A nanobody against an Oceanobacter Hpt domain

The target is an Hpt domain-containing protein from Oceanobacter.

Target sequence: MSSPVHFDADSLKLLKDVMEEEFDELIGLFVADSEERLPVMKAALQQQLAGELMSQAHSFKGASGNVCAVTLSEYNRQLEDHLRSASETSQYDWPLLTRLLDEVETEYLAVRRVIDDGL

Starting nanobody, numbered sequentially along the chain: QVQLQESGGGLVQAGDSLRLSCAASGRRASKYAMGWFRQAPGKEREFVAASGRRTYYADSVKGRFTISRNNAKNTVYLQMNSLKPEDTAVYYCVAALGNGVDFNLTEDNFEYWGQGTQVTVSS

Predicted complex (target, then binder):
Amino acid sequence: MSSPVHFDADSLKLLKDVMEEEFDELIGLFVADSEERLPVMKAALQQQLAGELMSQAHSFKGASGNVCAVTLSEYNRQLEDHLRSASETSQYDWPLLTRLLDEVETEYLAVRRVIDDGL
Amino acid sequence: QVQLQESGGGLVQAGDSLRLSCAASGRRASKYAMGWFRQAPGKEREFVAASGRRTYYADSVKGRFTISRNNAKNTVYLQMNSLKPEDTAVYYCVAALGNGVDFNLTEDNFEYWGQGTQVTVSS
């Protein structure tokens, strides 16, 4: 079965029209940011730094949304929401958070492949 | 990563003006569109203004507030004129990658947030 939609096609077309010549630069900035961010998130998970992981998930959600990477944005929203809920009870489900971050990384790699193939 | 530092908040009288500043630093800071949100006591965060390819304002501040940017300093300014008690809030500097603000002005679009600066407008 195919993966969820990586990019919202209609929103992406609008973004290209708005950005014109600057679209490729925006995508390049997104890739560079993402590849610096993912190691930080993995380290935060390993060290159980929940606040740092939540902050990174929030930022990644925003960056993903800016480039119409809707599934990546949604996975980061889920990660952020689980961390927020857990912080209210101080009861963290680290195996779940690990699986959620694995989903984020897997989706990023799929997004990166679509980018590399040409948007 | 981008770091944002606000300054310029304070206590003023209704009708007064204030100018807020926010300096962005960090890798690729010059590539981020910048703006302002605010949060009044007991209320949710609300969009105030943003500087992308164009400038954007919330209806409640349009005509009274002006956003501007010095690209050489990666600094955004919010000139707030004709201040009202309803403008009392913590003002947060925000940043979004590229020209995202031309597309989406909800708080979820903004990647980085400053610590906030308090603005209090007394009657």

Every structure and binding outcome here is computed rather than measured.

We begin by changing the binder's arginine 28 to methionine. The arginine, in CDR1, forms a salt bridge with target Glu36. The result is a large predicted loss, and the mutant cannot be placed confidently on the target. Methionine is long but neutral, so the missing charge is the likely cause.

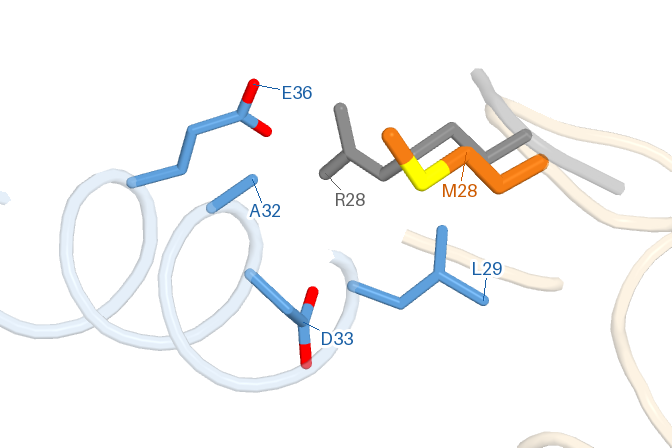
Arginine 28 to methionine, with the old side chain gray, the new one orange, and target Leu29, Ala32, Asp33 and Glu36 blue. Throughout, dashed lines are the polar contacts of just the one model drawn; the discussion ignores those that don't recur across predictions.

In CDR3, we change asparagine 99 to serine and asparagine 104 to glutamine. Asn99 touches target Met19 and hydrogen bonds to Glu22, while Asn104 has no steady partner. This mutant is predicted to bind better and becomes the running best. Ser99 keeps only Met19, Gln104 remains unpartnered, and binder Leu97 reaches target Ala63. These contacts don't show which edit helps.

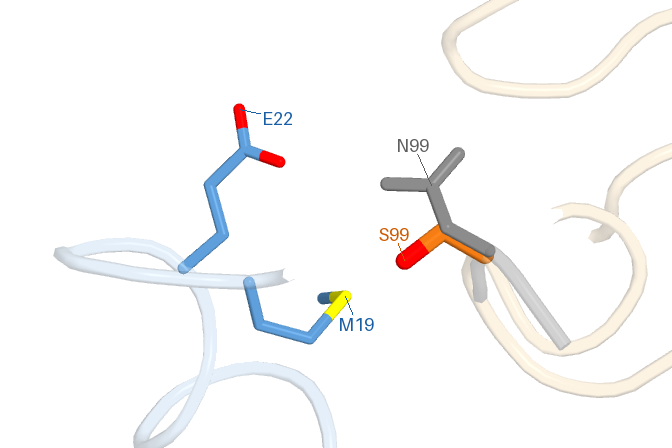
Asparagine 99 to serine, beside target Met19 and Glu22.

Farther along CDR3 come phenylalanine 110 to leucine and glutamate 111 to lysine. Their backbones hydrogen bond to target His58 and Ser59, respectively, and Glu111 pairs with target Arg37 while lying against Ser59, Gly62 and Ala63. Predicted binding is far worse, with no reliable pose. Lysine may repel Arg37, though either edit could be responsible.

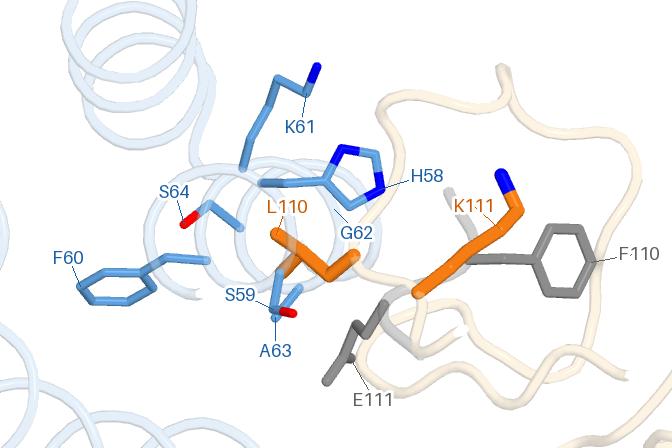
Phenylalanine 110 to leucine and glutamate 111 to lysine, overlaid on the earlier pose by target His58 through Ser64.

Now consider arginine 27 to lysine with glycine 100 to leucine. Arg27, in CDR1, lies against target Glu36 in a salt bridge, and Gly100, in CDR3, grazes target Asn66. We get a predicted gain and keep both edits. Lys27 preserves the bridge, and Leu100 finds no lasting contact. Binder Arg53 and Val101 now rest on target Val18, so the benefit may be indirect.

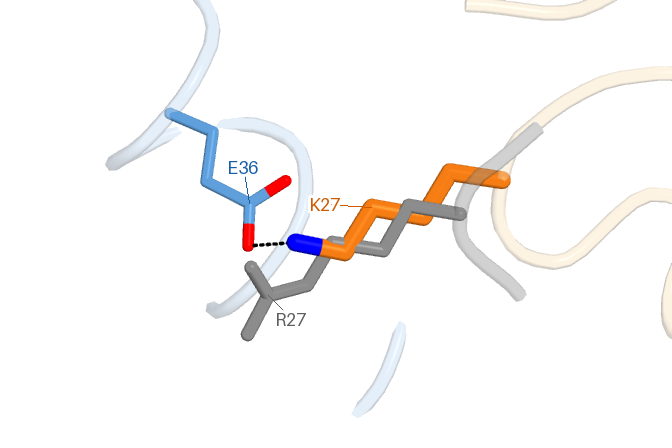
Arginine 27 to lysine, beside target Glu36.

The next mutant changes leucine 97 to asparagine and glutamate 111 to isoleucine. Leu97, in CDR3, sits on target Leu29 and Phe30, and Glu111 still pairs with target Arg37. The predicted loss is large. Asn97 shifts to target Leu26 and Asn66, while Ile111 keeps target Ser59 and Ala63 without the salt bridge. A polar amide may suit leucine's greasy site poorly, but the edits are not separated.

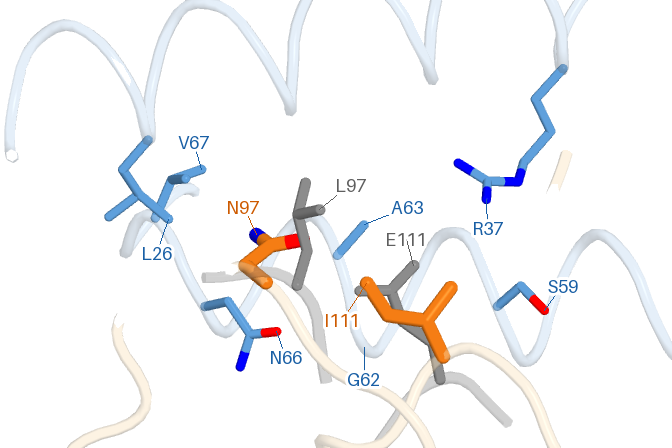
Leucine 97 to asparagine and glutamate 111 to isoleucine, near target Leu26, Arg37, Ser59 and Asn66.

What about leucine 97 to aspartate alone, at that same contact with target Leu29 and Phe30? It is predicted to bind far worse, and no convincing pose emerges. Burying a charge against hydrocarbon is costly, which suggests this position needs a nonpolar side chain.

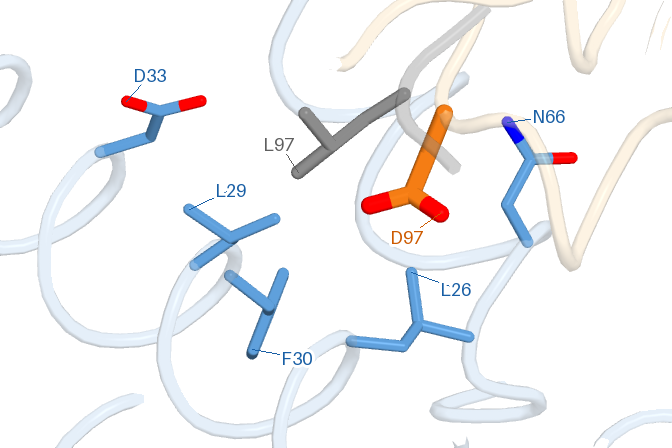
Leucine 97 to aspartate, overlaid on the earlier pose near target Leu29, Phe30 and Asp33.

We next pair arginine 28 to glycine with glutamine 104 to asparagine. In the running best, Arg28 bridges to target Asp33 and Glu36, and Gln104 now touches target Asn66 and hydrogen bonds to its backbone. A large predicted loss follows, leaving the pose uncertain. Glycine removes the charge and may also loosen CDR1, although the other edit could contribute.

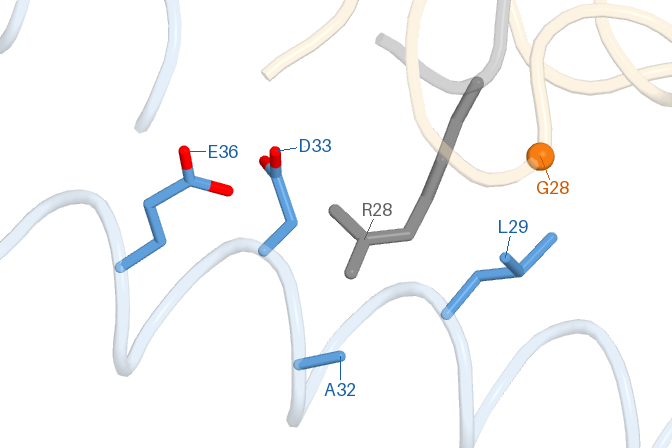
Arginine 28 to glycine, near target Asp33 and Glu36.

Another mutant combines lysine 31 to serine with glutamine 104 to asparagine. Lys31, in CDR1, pairs with target Glu25 and leans on Leu29, while Gln104 holds target Asn66. This one is predicted to bind worse. Ser31 keeps Leu29 but loses the salt bridge, a plausible cost, and Asn104 has no stable contact.

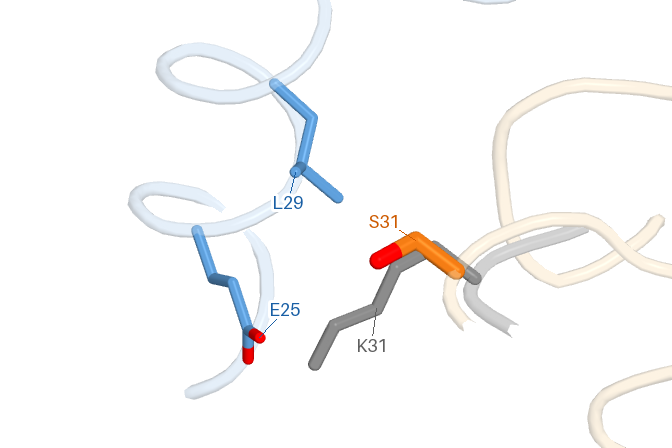
Lysine 31 to serine, beside target Glu25 and Leu29.

Now take glutamine 104 to asparagine by itself, shortening the side chain that meets target Asn66. Predicted binding is about the same, and the running best keeps glutamine. Asn104 only brushes Asn66, so that hydrogen bond seems dispensable. This points to the edits at binder positions 28 and 31 as the causes of the previous two losses.

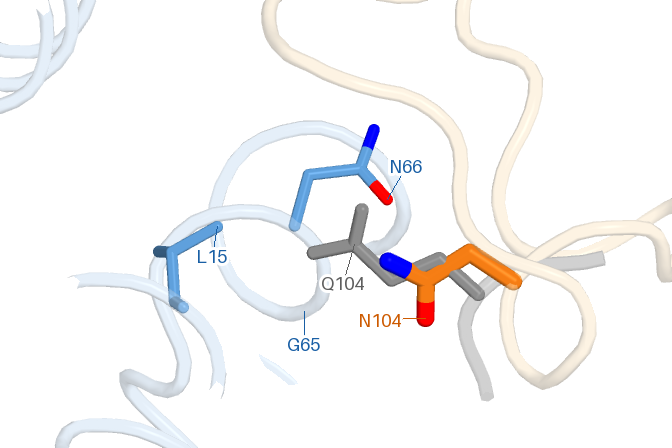
Glutamine 104 to asparagine, near target Leu15, Gly65 and Asn66.

We turn to arginine 28 to asparagine with arginine 53 to serine. Arg28 pairs with target Asp33 and Glu36. Arg53, in CDR2, bridges to target Glu22, covers Val18 and Met19, and hydrogen bonds to the Val18 backbone. The outcome is a predicted loss. Asn28 merely skims target Leu29, as Ser53 does target Val18. Short, neutral side chains give up the salt bridges at both sites, and either could matter.

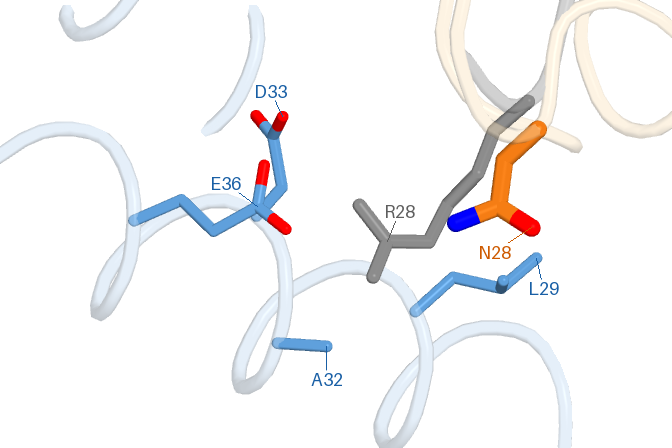
Arginine 28 to asparagine, near target Leu29, Asp33 and Glu36.

Then comes arginine 53 to methionine alone, facing target Val18, Met19 and Glu22. The prediction hardly moves, and arginine stays. Met53 retains just the Met19 contact, so charge seems optional here, perhaps because nonpolar packing is enough.

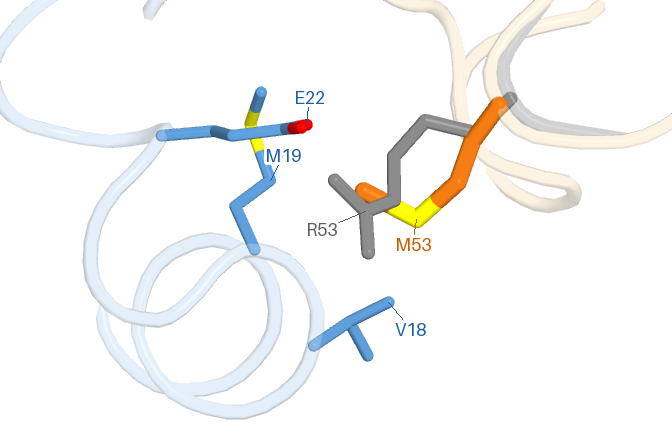
Arginine 53 to methionine, beside target Val18, Met19 and Glu22.

Back in CDR3, we change threonine 106 to serine and phenylalanine 110 to methionine. Thr106 has no regular partner, and Phe110 bonds to target His58 through its own backbone. Together they give a predicted gain and join the running best. Their own contacts are unchanged, but binder Arg53 adds a salt bridge to target Glu20, and binder Asn109 a hydrogen bond to target Asn66. The loops may simply settle better.

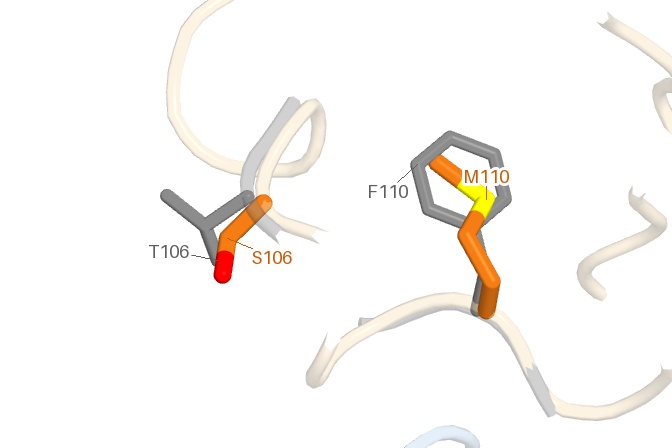
Threonine 106 to serine and phenylalanine 110 to methionine, with no target residue near enough to draw.

Next are arginine 28 to tyrosine and tyrosine 112 to glutamine. Arg28 touches target Ala32 and pairs with Asp33 and Glu36, while Tyr112, in CDR3, hydrogen bonds to target Arg37. The mutant is predicted to bind far worse. Tyr28 lies on target Leu29, and Gln112 scarcely reaches target Ser59. Binder Tyr32 and Glu111 also let go of target Asp33 and Arg37, suggesting that a wider polar network unravels.

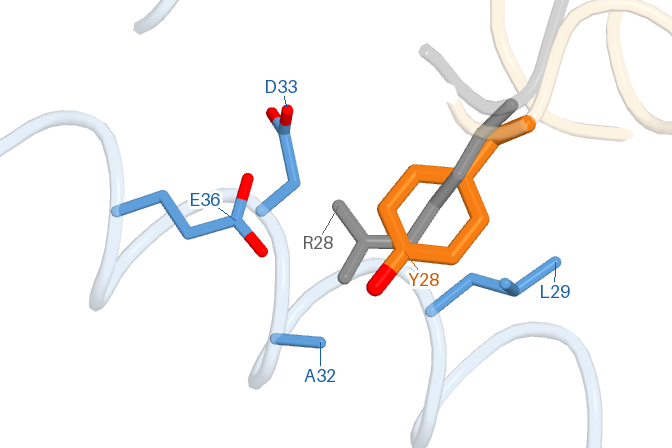
Arginine 28 to tyrosine, near target Leu29, Ala32, Asp33 and Glu36.

Now we change only glutamate 111 to methionine. The glutamate lies over target Ser59, Gly62 and Ala63 and pairs with Arg37, close to the target's negative Asp33. It is a predicted gain, and we carry it forward. Met111 keeps the packing and the backbone bond to Ser59, while binder Leu97 trades target Leu29 for Ala63 and Asn66. Relief from charge repulsion probably outweighs the lost salt bridge.

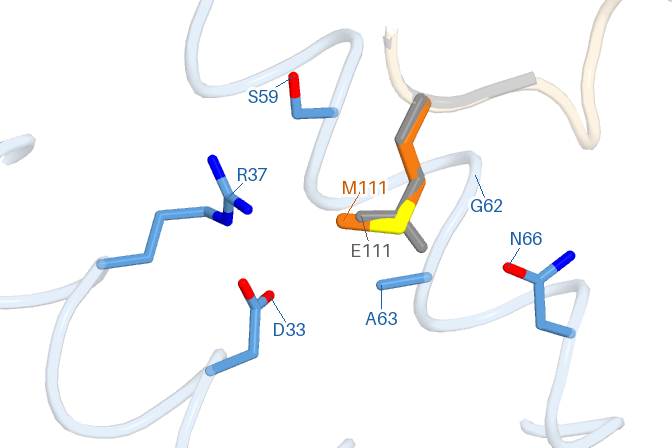
Glutamate 111 to methionine, among target Asp33, Arg37, Ser59, Gly62 and Ala63.

Consider lysine 31 to leucine with alanine 96 to phenylalanine. Lys31 engages target Glu25 and Leu29, and Ala96, in CDR3, grazes target Asn66. Here we see a predicted loss. Leu31 keeps only Leu29, and the bulkier Phe96 still just grazes Asn66. As with serine at 31, the missing salt bridge is a likely contributor.

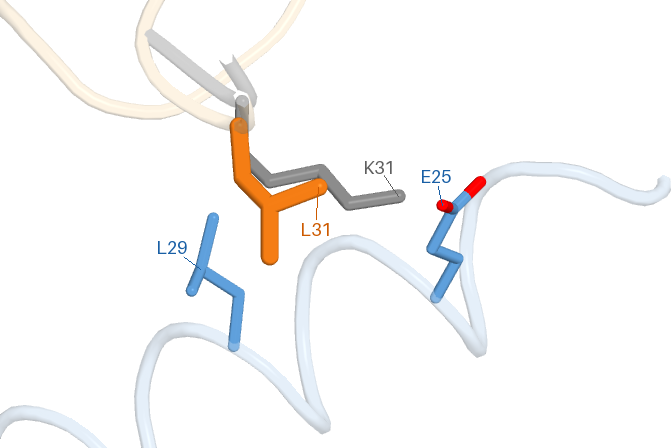
Lysine 31 to leucine, beside target Glu25 and Leu29.

We also try alanine 96 to serine with methionine 111 to arginine. Ala96 lightly touches target Asn66, and Met111 covers target Ser59, Gly62 and Ala63. This brings a large predicted loss, with no dependable pose. Like lysine before it, arginine at 111 may be repelled by target Arg37, though neither is tested alone.

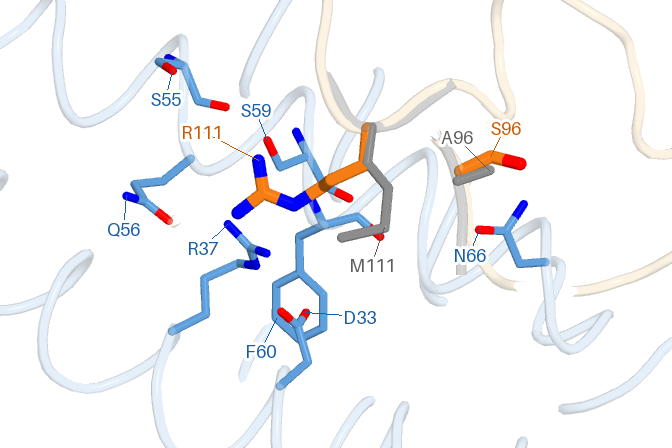
Alanine 96 to serine and methionine 111 to arginine, overlaid on the earlier pose near target Asp33, Arg37, Ser59 and Asn66.

The overall best carries Lys27, Ser99, Leu100, Gln104, Ser106, Met110 and Met111. Its interface is confidently modelled, and it is predicted to bind far better than the start.

Final sequence: QVQLQESGGGLVQAGDSLRLSCAASGKRASKYAMGWFRQAPGKEREFVAASGRRTYYADSVKGRFTISRNNAKNTVYLQMNSLKPEDTAVYYCVAALGSLVDFQLSEDNMMYWGQGTQVTVSS

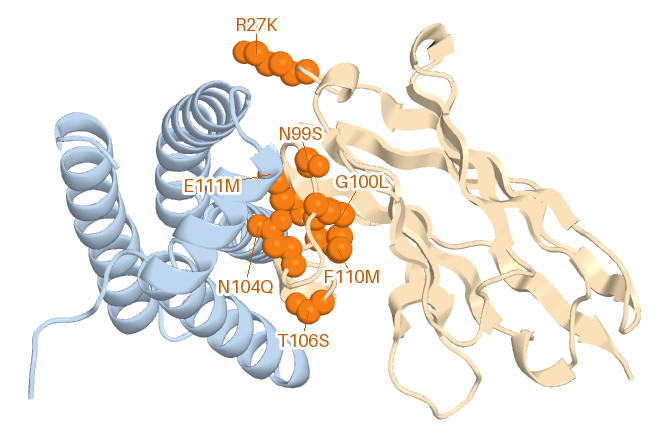
The final complex, with the target pale blue, the binder pale orange and the changed side chains as orange spheres.

So what does this target want? The predictions favor positive charge in CDR1, especially Arg28 facing target Glu36, and probably Lys31 facing target Glu25. In CDR3 they favor nonpolar side chains, with Leu97 against target Phe30 and a flexible, neutral Met111 over target Ser59, Gly62 and Ala63. Binder Phe103 on target Leu14 and binder Asp108 at target Lys61 also contribute contacts, but are untested. Binder positions 53 and 104 are more forgiving, accepting methionine and asparagine, respectively. The predictions argue against removing the binder's charge at 28 or 31, making 97 polar or acidic, and, less certainly, putting a positive charge at 111.